# Fitting a Helical Minibinder to a DNA Transformation Protein

How can a small protein cover an oily patch bordered by positive charges? This site on a DNA transformation protein from Betaproteobacteria mixes methionine, leucine and aromatic rings, which favor burial, with arginines and lysines, which need water or polar partners. All structures here are computed, so read every change in binding as a prediction rather than a measurement.

Target sequence: MTRQDHNFADYCCELLAPTVGACRWRRMFGGYGISTGGLTFALVIDELLYLKTDAQSEAAWREAGCSPFTYASRGRQVKLNYHSAPPEAMESSAAMAAWARLALDCALRVQAARSRPRLPREDDMGGRKAREAGQGPGKRIRRAGPPGG

Starting binder: QFKLDPSDSKKEKIETLNAQIEFVDGLLDKLYAAGDPKDKKLIAELESKKRGYEFLLNEVKNQ

Backbone model:
Amino acid sequence: MTRQDHNFADYCCELLAPTVGACRWRRMFGGYGISTGGLTFALVIDELLYLKTDAQSEAAWREAGCSPFTYASRGRQVKLNYHSAPPEAMESSAAMAAWARLALDCALRVQAARSRPRLPREDDMGGRKAREAGQGPGKRIRRAGPPGG
Amino acid sequence: QFKLDPSDSKKEKIETLNAQIEFVDGLLDKLYAAGDPKDKKLIAELESKKRGYEFLLNEVKNQ
């Protein structure tokens, strides 16, 4: 019988939460996704923690010797924008803090790029439900997420 | 193999399926950008998985 071992995911959430706030894990493709406020910023796969990266932050991870997460199937490989946490970051929440912040900031940048973060304050005058007027002109609008269901 | 937990709430099931779809989309985005013909079968497999998750998501939303 295969034991689903989420004890490591629990530990990862404990390390991350002091920096990013309450964390939740959920089962995902081959492991666990970790989110805060519904925003996914980390993965746990094969008892390794991977933190979200982008072009802006990737150099810090690479210089620390961290490896990108690589998905492999059918003899092919795909590198995702996540890198393994440095071993020293796994020792305490204090050691994790800077890395967790980089990952959260990356996730927030991706979220902001998909939509304008906010419109002028939602006033009581908006009783006509016109609250979702957003969009940043000049931003590339790419629907990468799943369709709303 | 991925399966929804029957004891999860409707909201939890939707969140789990959205996370699965987001993960698969992340893979597909990388493969589309690379444009390598050798990835064609992997792309088709992932697209098929995504369609399956989307079908389940619609089913859960209509409960």

On the binder's first helix, Ala19, Gln20 and Phe23 gather around target Met28, while Leu27, Lys30 and Leu31 meet target Val78. Binder Glu15, Asp36, Asp39 and Glu45 pair with target arginines. This design is the first baseline, and a mutant takes over only by outranking the current one.

## Glu15 to Arg, Leu31 to Tyr, Lys38 to Trp, Glu54 to Trp

This mutant ranks far worse and cannot be placed reliably on the target. In the baseline, Glu15 forms a salt bridge with target Arg26, so arginine plausibly turns attraction into repulsion. Large rings also replace Leu31, beside target Val78, and Lys38, beside target Arg76, leaving the cause unresolved.

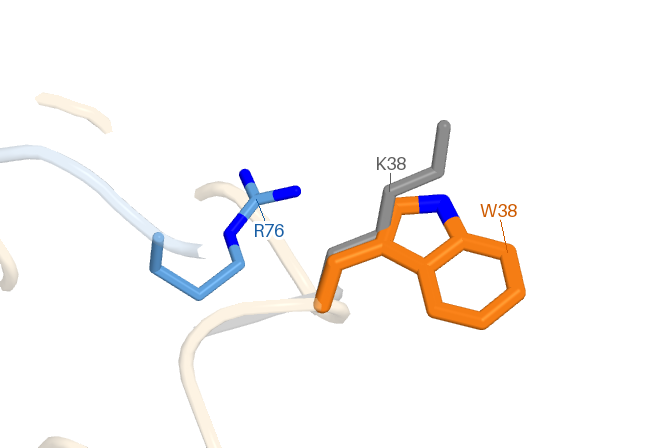
Lys38 to Trp near target Arg76, overlaid on the baseline pose, with the old side chain gray, the new one orange and target residues blue. The close-ups each come from a single predicted structure, whose polar contacts are dashed; the discussion ignores those that don't recur across predictions.

## Glu22 to Arg, Glu45 to Asp

Computed binding goes down sharply, and no dependable complex emerges. Binder Glu22 lies at the fringe of target Thr40 and Arg114, where a positive charge may be unwelcome. On the second helix, aspartate keeps the charge of Glu45 but may be too short to bridge to target Arg74.

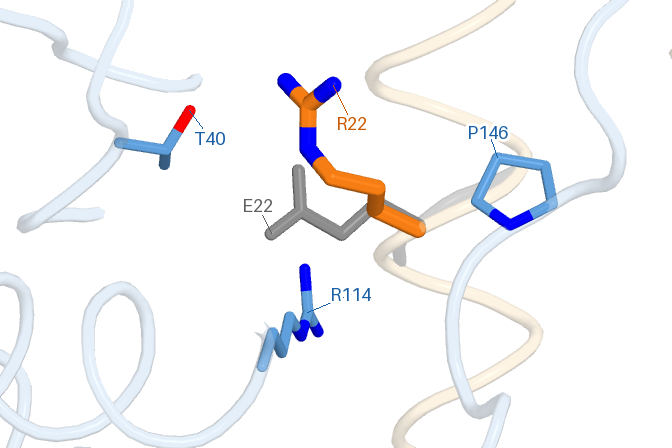
Glu22 to Arg, overlaid on the baseline pose, with target Thr40 and Arg114.

## Thr16 to Trp, Gly26 to Trp, Leu27 to Phe, Tyr53 to Gly

The combination is predicted to bind far worse, with its position uncertain. Binder Leu27 normally nestles against target Tyr71, Val78 and Leu80, while Thr16 and Gly26 only skim the surface. Enlarging them all may crowd the first helix, and glycine at 53 could loosen the second.

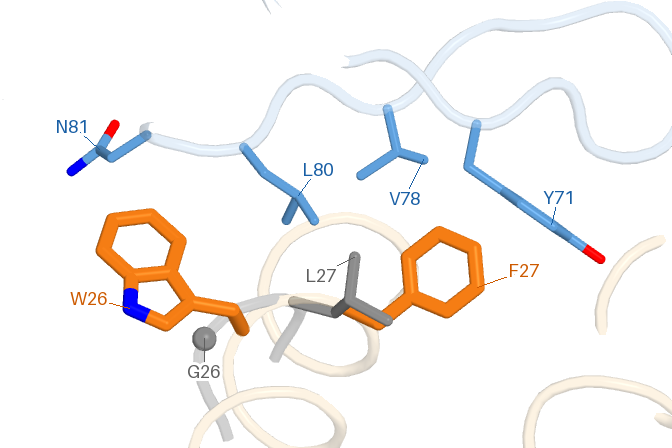
Leu27 to Phe and Gly26 to Trp, with target Tyr71, Val78, Leu80 and Asn81.

## Glu22 to Asp, Phe23 to Arg

These replacements are predicted to diminish binding greatly. Binder Phe23 sits among target Met28, Phe29, Phe69 and Leu80, a nonpolar setting with little to offer a charge. Arginine is therefore the likelier culprit, though no trustworthy structure shows what it or the shortened acid does.

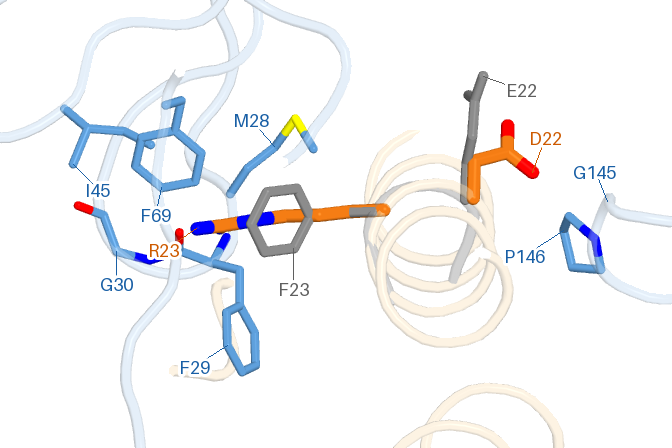
Phe23 to Arg and Glu22 to Asp, overlaid on the baseline pose, with target Met28, Phe29 and Phe69.

## Gln20 to Asn, Glu22 to Asp

Computed binding goes up, and this mutant becomes the baseline. Each side chain loses a methylene but keeps its functional group. Binder Asn20 stays against target Met28 and trades packing with target Phe29 for a hydrogen bond to that residue's backbone. Asp22 makes a salt bridge with target Arg114, which glutamate only grazed. The shorter linkers may position their polar ends better, but their separate contributions are unknown.

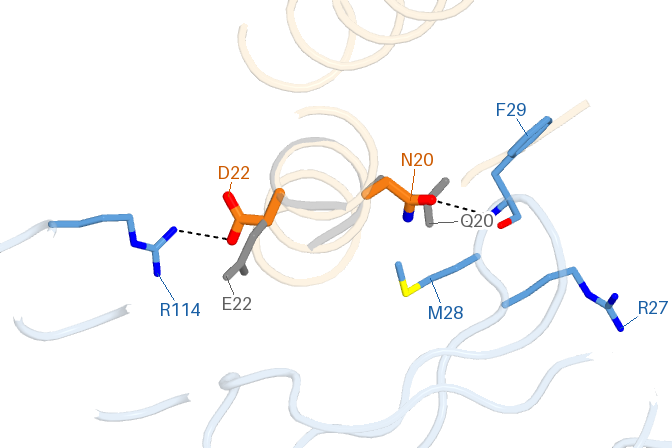
Gln20 to Asn and Glu22 to Asp, with target Met28, Phe29 and Arg114 and the old binder overlaid on the new pose.

## Ala19 to Leu, Asp39 to Trp, Arg51 to Trp

Against the new baseline, this mutant ranks far worse and has no well-defined placement. Tryptophan cannot preserve the salt bridge from binder Asp39 to target Arg76. Leucine adds bulk beside target Met28, and binder Arg51 has no lasting contact to lose. The missing acid is a reasonable suspect, and leucine cannot be judged separately.

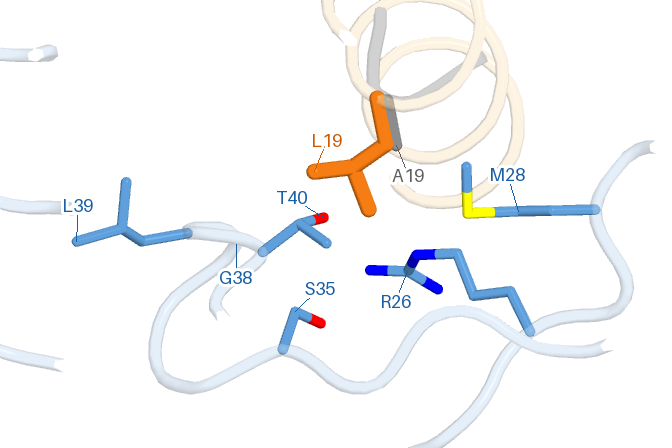
Ala19 to Leu, overlaid on the baseline pose, with target Arg26, Met28, Ser35 and Thr40.

## Leu42 to Asn, Tyr53 to Thr

This second-helix pair is predicted to bind worse. Binder Leu42 leans against target Arg76, whereas Asn42 hydrogen-bonds to target Ser73. Position 53 still just brushes target Phe29. The binder shifts, gaining packing around target Phe29 but losing some at Met28, Arg74 and Arg76. A new hydrogen bond apparently need not repay lost nonpolar contact.

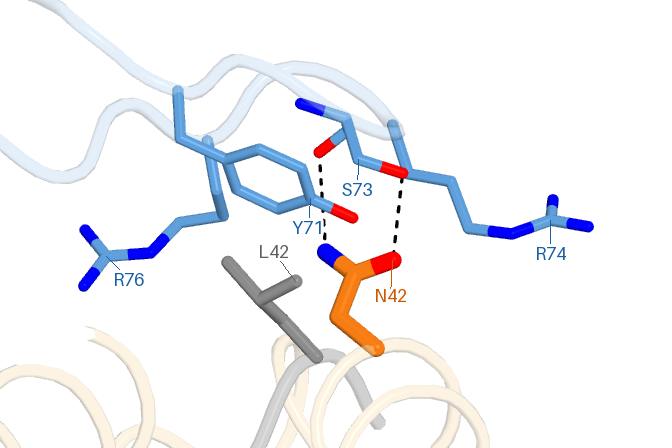
Leu42 to Asn, with target Tyr71, Ser73, Arg74 and Arg76.

## Asn20 to Lys, Asp22 to Glu, Val24 to Ile

Computed binding falls steeply, leaving the new contacts unknown. Lysine replaces the amide that bonds to the backbone of target Phe29 and brings positive charge toward a basic surface. Glutamate may also forfeit the bridge from Asp22 to target Arg114. Binder Val24 has no regular partner in the baseline.

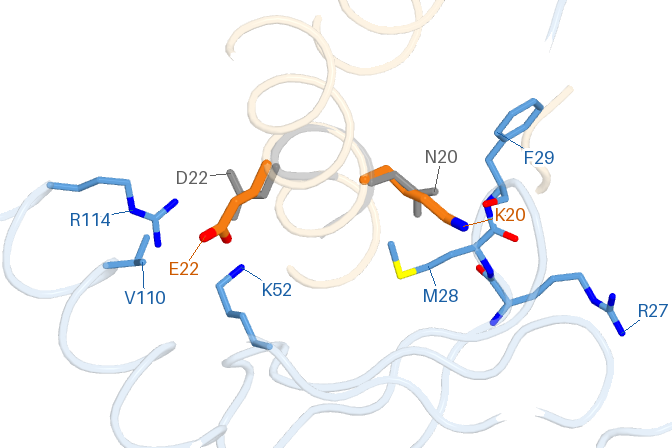
Asn20 to Lys and Asp22 to Glu, overlaid on the baseline pose, with target Met28, Phe29, Lys52 and Arg114.

## Leu42 to Tyr, Glu54 to Gln

The mutant ranks worse. Binder Tyr42 rests against target Ser73 and Arg74 instead of Arg76, while position 54 stays off the interface. Target Arg76 gains packing from binder Asp39 but loses its bridge to Asp36 and its contact with Lys38. The ring seems to suit this edge less well than leucine.

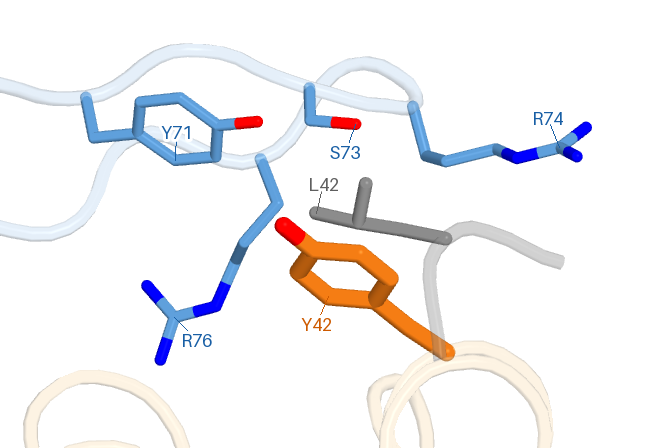
Leu42 to Tyr, with target Tyr71, Ser73, Arg74 and Arg76.

## Ala19 to Ile, Leu27 to Ile, Leu42 to Ile, Lys49 to Arg

Together these are predicted to boost binding greatly, and all enter the baseline. Where Ala19 reached only target Met28, Ile19 also covers Arg26, Gly33 and Ser35, suggesting that it fills spare room. Binder Ile27 keeps target Tyr71 and Leu80 but releases Val78, Ile42 stays with target Arg76, and Arg49 largely withdraws from target Phe29.

The binder also shifts, forming salt bridges from Asp22 to target Lys52 and from Asp29 to target Arg114, while shedding some contacts with target Arg74 and Arg76. Ile19 is an appealing explanation, but the gain belongs to the whole set.

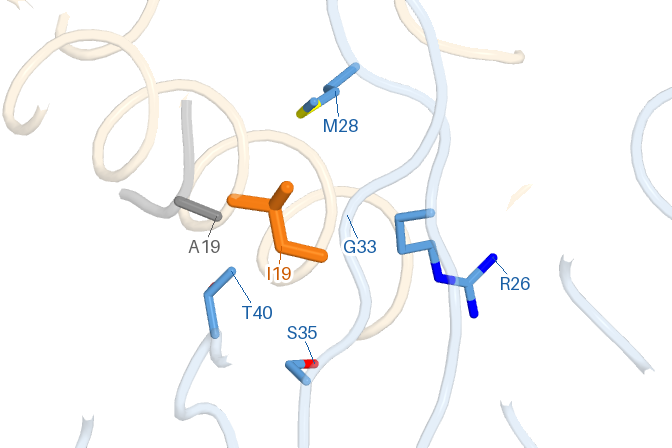
Ala19 to Ile, with target Arg26, Met28, Gly33, Ser35 and Thr40.

## Asp8 to Ala, Asp29 to Asn, Asp39 to Ser, Glu45 to Asn

Neutralizing these acids sends computed binding far down, with no credible arrangement of the complex. In the baseline, Asp29 pairs with target Arg114 and Asp39 with target Arg76, while Asp8 and Glu45 hover near other arginines. Neutral side chains presumably sacrifice both the specific bridges and a broader attraction to the site.

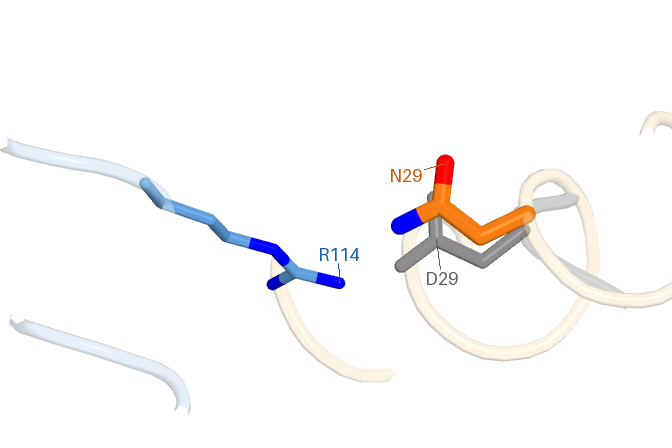
Asp29 to Asn, overlaid on the baseline pose, with target Arg114.

## Glu12 to Asp, Phe23 to Met, Asp39 to Ala, Tyr53 to Lys

This mutant is predicted to bind far worse, and its placement is unresolved. Flexible methionine replaces the flat ring lying against target Met28, Leu43, Phe69 and Leu80. Alanine removes the acid facing target Arg76, and Asp12 shortens the one facing target Arg26. Any of these could matter, as could the charge added at peripheral position 53.

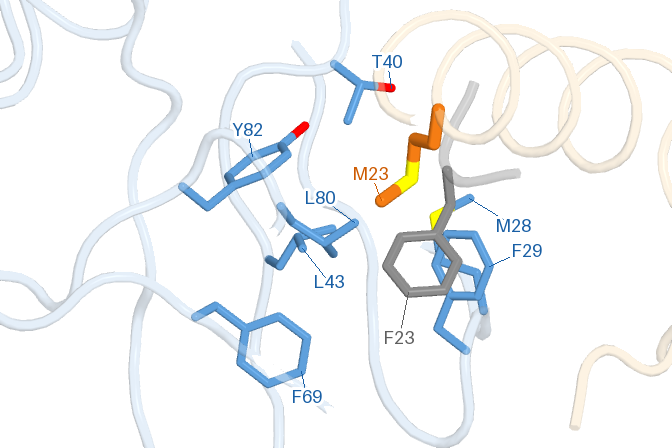
Phe23 to Met, with target Met28, Leu43, Phe69 and Leu80.

## Ile19 to Gln, Ile42 to Glu, Arg49 to Trp

The result ranks far worse. In a shifted pose, binder Gln19 meets target Gly33 and Thr40 but gives up Arg26, Met28 and Ser35. Glu42 leaves target Arg76 to hydrogen-bond with target Tyr71, and Trp49 reaches target Phe29 and Pro137. These new contacts seem a poor exchange for the isoleucines' packing, even with an extra acid near a basic surface.

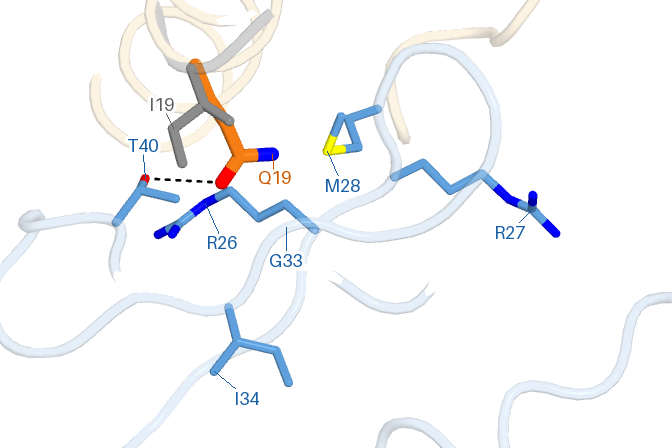
Ile19 to Gln, with target Arg26, Met28, Gly33 and Thr40 and the old binder overlaid on the new pose.

## Glu15 to Leu, Ile19 to Pro, Asp29 to Asn

Predicted binding is greatly diminished, and the binder finds no convincing position. The replacements remove the charges that pair Glu15 with target Arg24 and Arg26, and Asp29 with target Arg114. Proline, which lacks a backbone hydrogen-bond donor, may also distort the first helix just where it crosses target Met28.

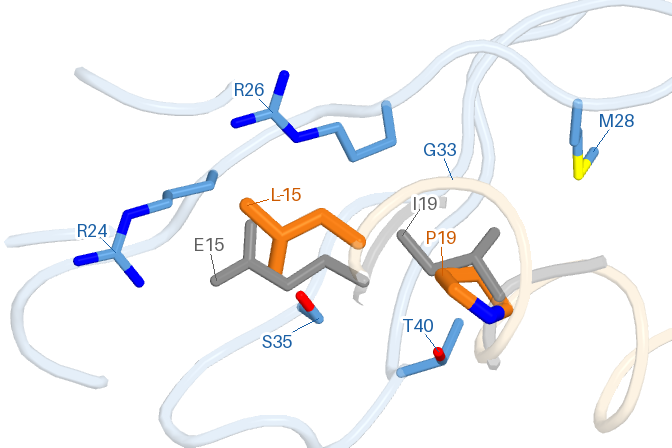
Ile19 to Pro and Glu15 to Leu, overlaid on the baseline pose, with target Arg24, Arg26 and Met28.

## Gln1 to His, Tyr53 to Leu

Computed binding is essentially unchanged, so the baseline stays. Neither residue at binder position 1 engages the target steadily, and Leu53 loses only a glancing contact with target Phe29. Although the pose shifts, these side chains appear to contribute little.

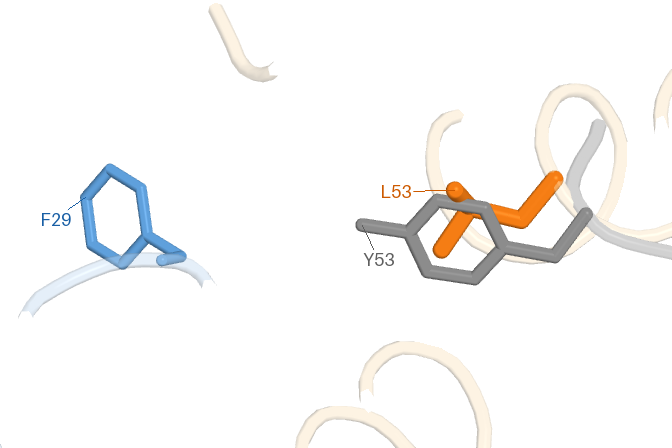
Tyr53 to Leu, with target Phe29.

## Asn20 to Met, Asp22 to Glu, Val24 to Ile, Gly26 to Glu

This mutant ranks about level with the baseline and is not kept. As the binder shifts, Met20 gives up hydrogen bonds to the backbone of target Arg27 and Phe29, and joins Ile24 in packing against the latter. Glu22 hydrogen-bonds to target Thr40 in place of bridging to Lys52 and Arg114, while binder Glu26 picks up target Lys52 and Tyr82. Gains and losses may cancel. Since Glu22 and Ile24 are tolerated here, lysine at 20 looks more suspect in their earlier combination, although Glu26 could be compensating.

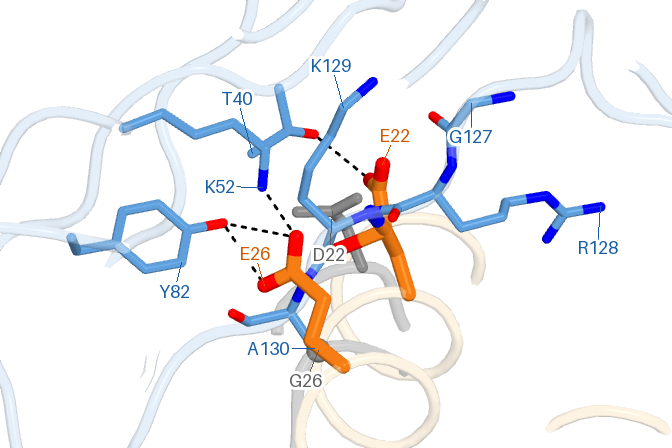
Asp22 to Glu and Gly26 to Glu, with target Thr40, Lys52 and Tyr82.

## Lys11 to Arg, Asn20 to Ile, Ser48 to Ala

The mutant is predicted to bind better and becomes the baseline. Binder Ile20 lies against target Phe29 without asparagine's backbone hydrogen bonds, and a shift lets Ile19 reach target Thr40. Nonpolar packing may account for the gain, though no replacement is isolated. Ala48 has no steady target contact but could stabilize its helix. Arg11 approaches the like charge of target Arg24, which does not explain an improvement.

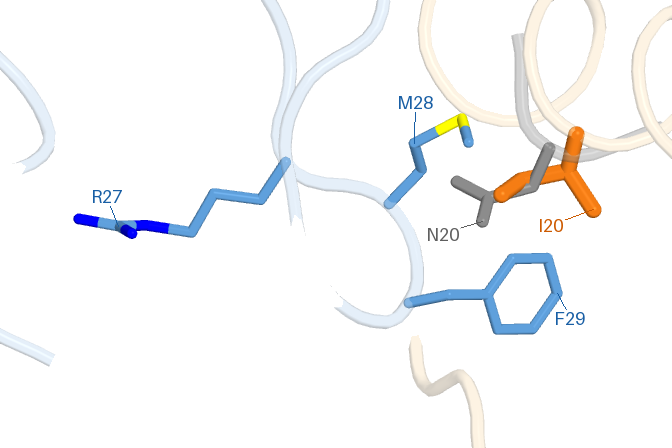
Asn20 to Ile, with target Arg27, Met28 and Phe29.

## Asp8 to His, Phe23 to Tyr, Arg49 to Lys

Computed binding goes down by a wide margin, and the binder adopts a different pose. Phe23 occupies the cluster of target Met28, Leu43, Phe69, Tyr71 and Leu80, but Tyr23 lands elsewhere, hydrogen-bonding to the backbone of target Leu49 and Ala85. Binder Lys49 pairs with target Glu88, and His8 has no stable partner. The original cluster may not accommodate a hydroxyl, though the other replacements could contribute.

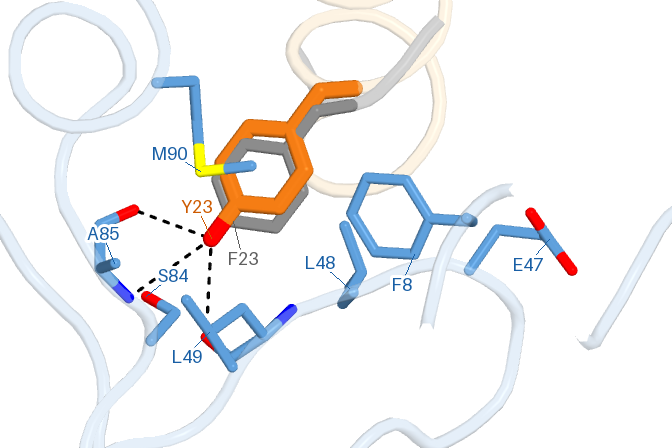
Phe23 to Tyr, with target Phe8, Leu48, Leu49 and Ala85 and the old binder overlaid on the new pose.

## What this target wants from a binder

The best design ranks far better than the start and has a confidently modeled interface. It carries Lys11 to Arg, Ala19 to Ile, Gln20 to Ile, Glu22 to Asp, Leu27 to Ile, Leu42 to Ile, Ser48 to Ala and Lys49 to Arg.

Final binder: QFKLDPSDSKREKIETLNIIIDFVDGILDKLYAAGDPKDKKIIAELEARKRGYEFLLNEVKNQ

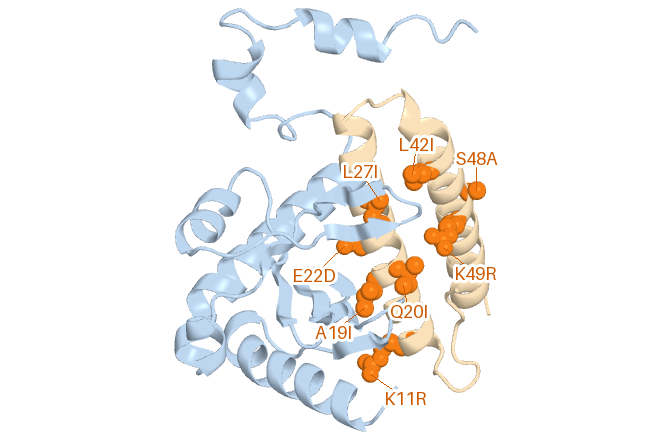
The final complex, with the target pale blue, the binder pale orange and side chains that differ from the start as orange spheres.

The predictions favor a nonpolar stripe along the binder's first helix: Ile19 over target Met28 and the neighboring strands, Ile20 against target Phe29, Phe23 in the hydrophobic cluster, and Ile27 against target Tyr71 and Leu80. Position 20 also accepts asparagine or methionine. On the second helix, a branched aliphatic residue at 42 suits target Arg76.

Around that stripe, they favor acids: binder Glu12 and Glu15 for target Arg26 and Arg24, Asp22 for target Lys52 and Arg114, Asp25 and Asp29 for target Arg114, and Asp39 and Glu45 for target Arg76 and Arg74.

They disfavor neutralizing or reversing these charges, replacing Phe23, putting glutamine or proline at 19 or a polar or aromatic residue at 42, and adding several large rings at once. Because every mutant combines replacements, the overall pattern of a fitted nonpolar center with an acidic rim is better supported than any single choice.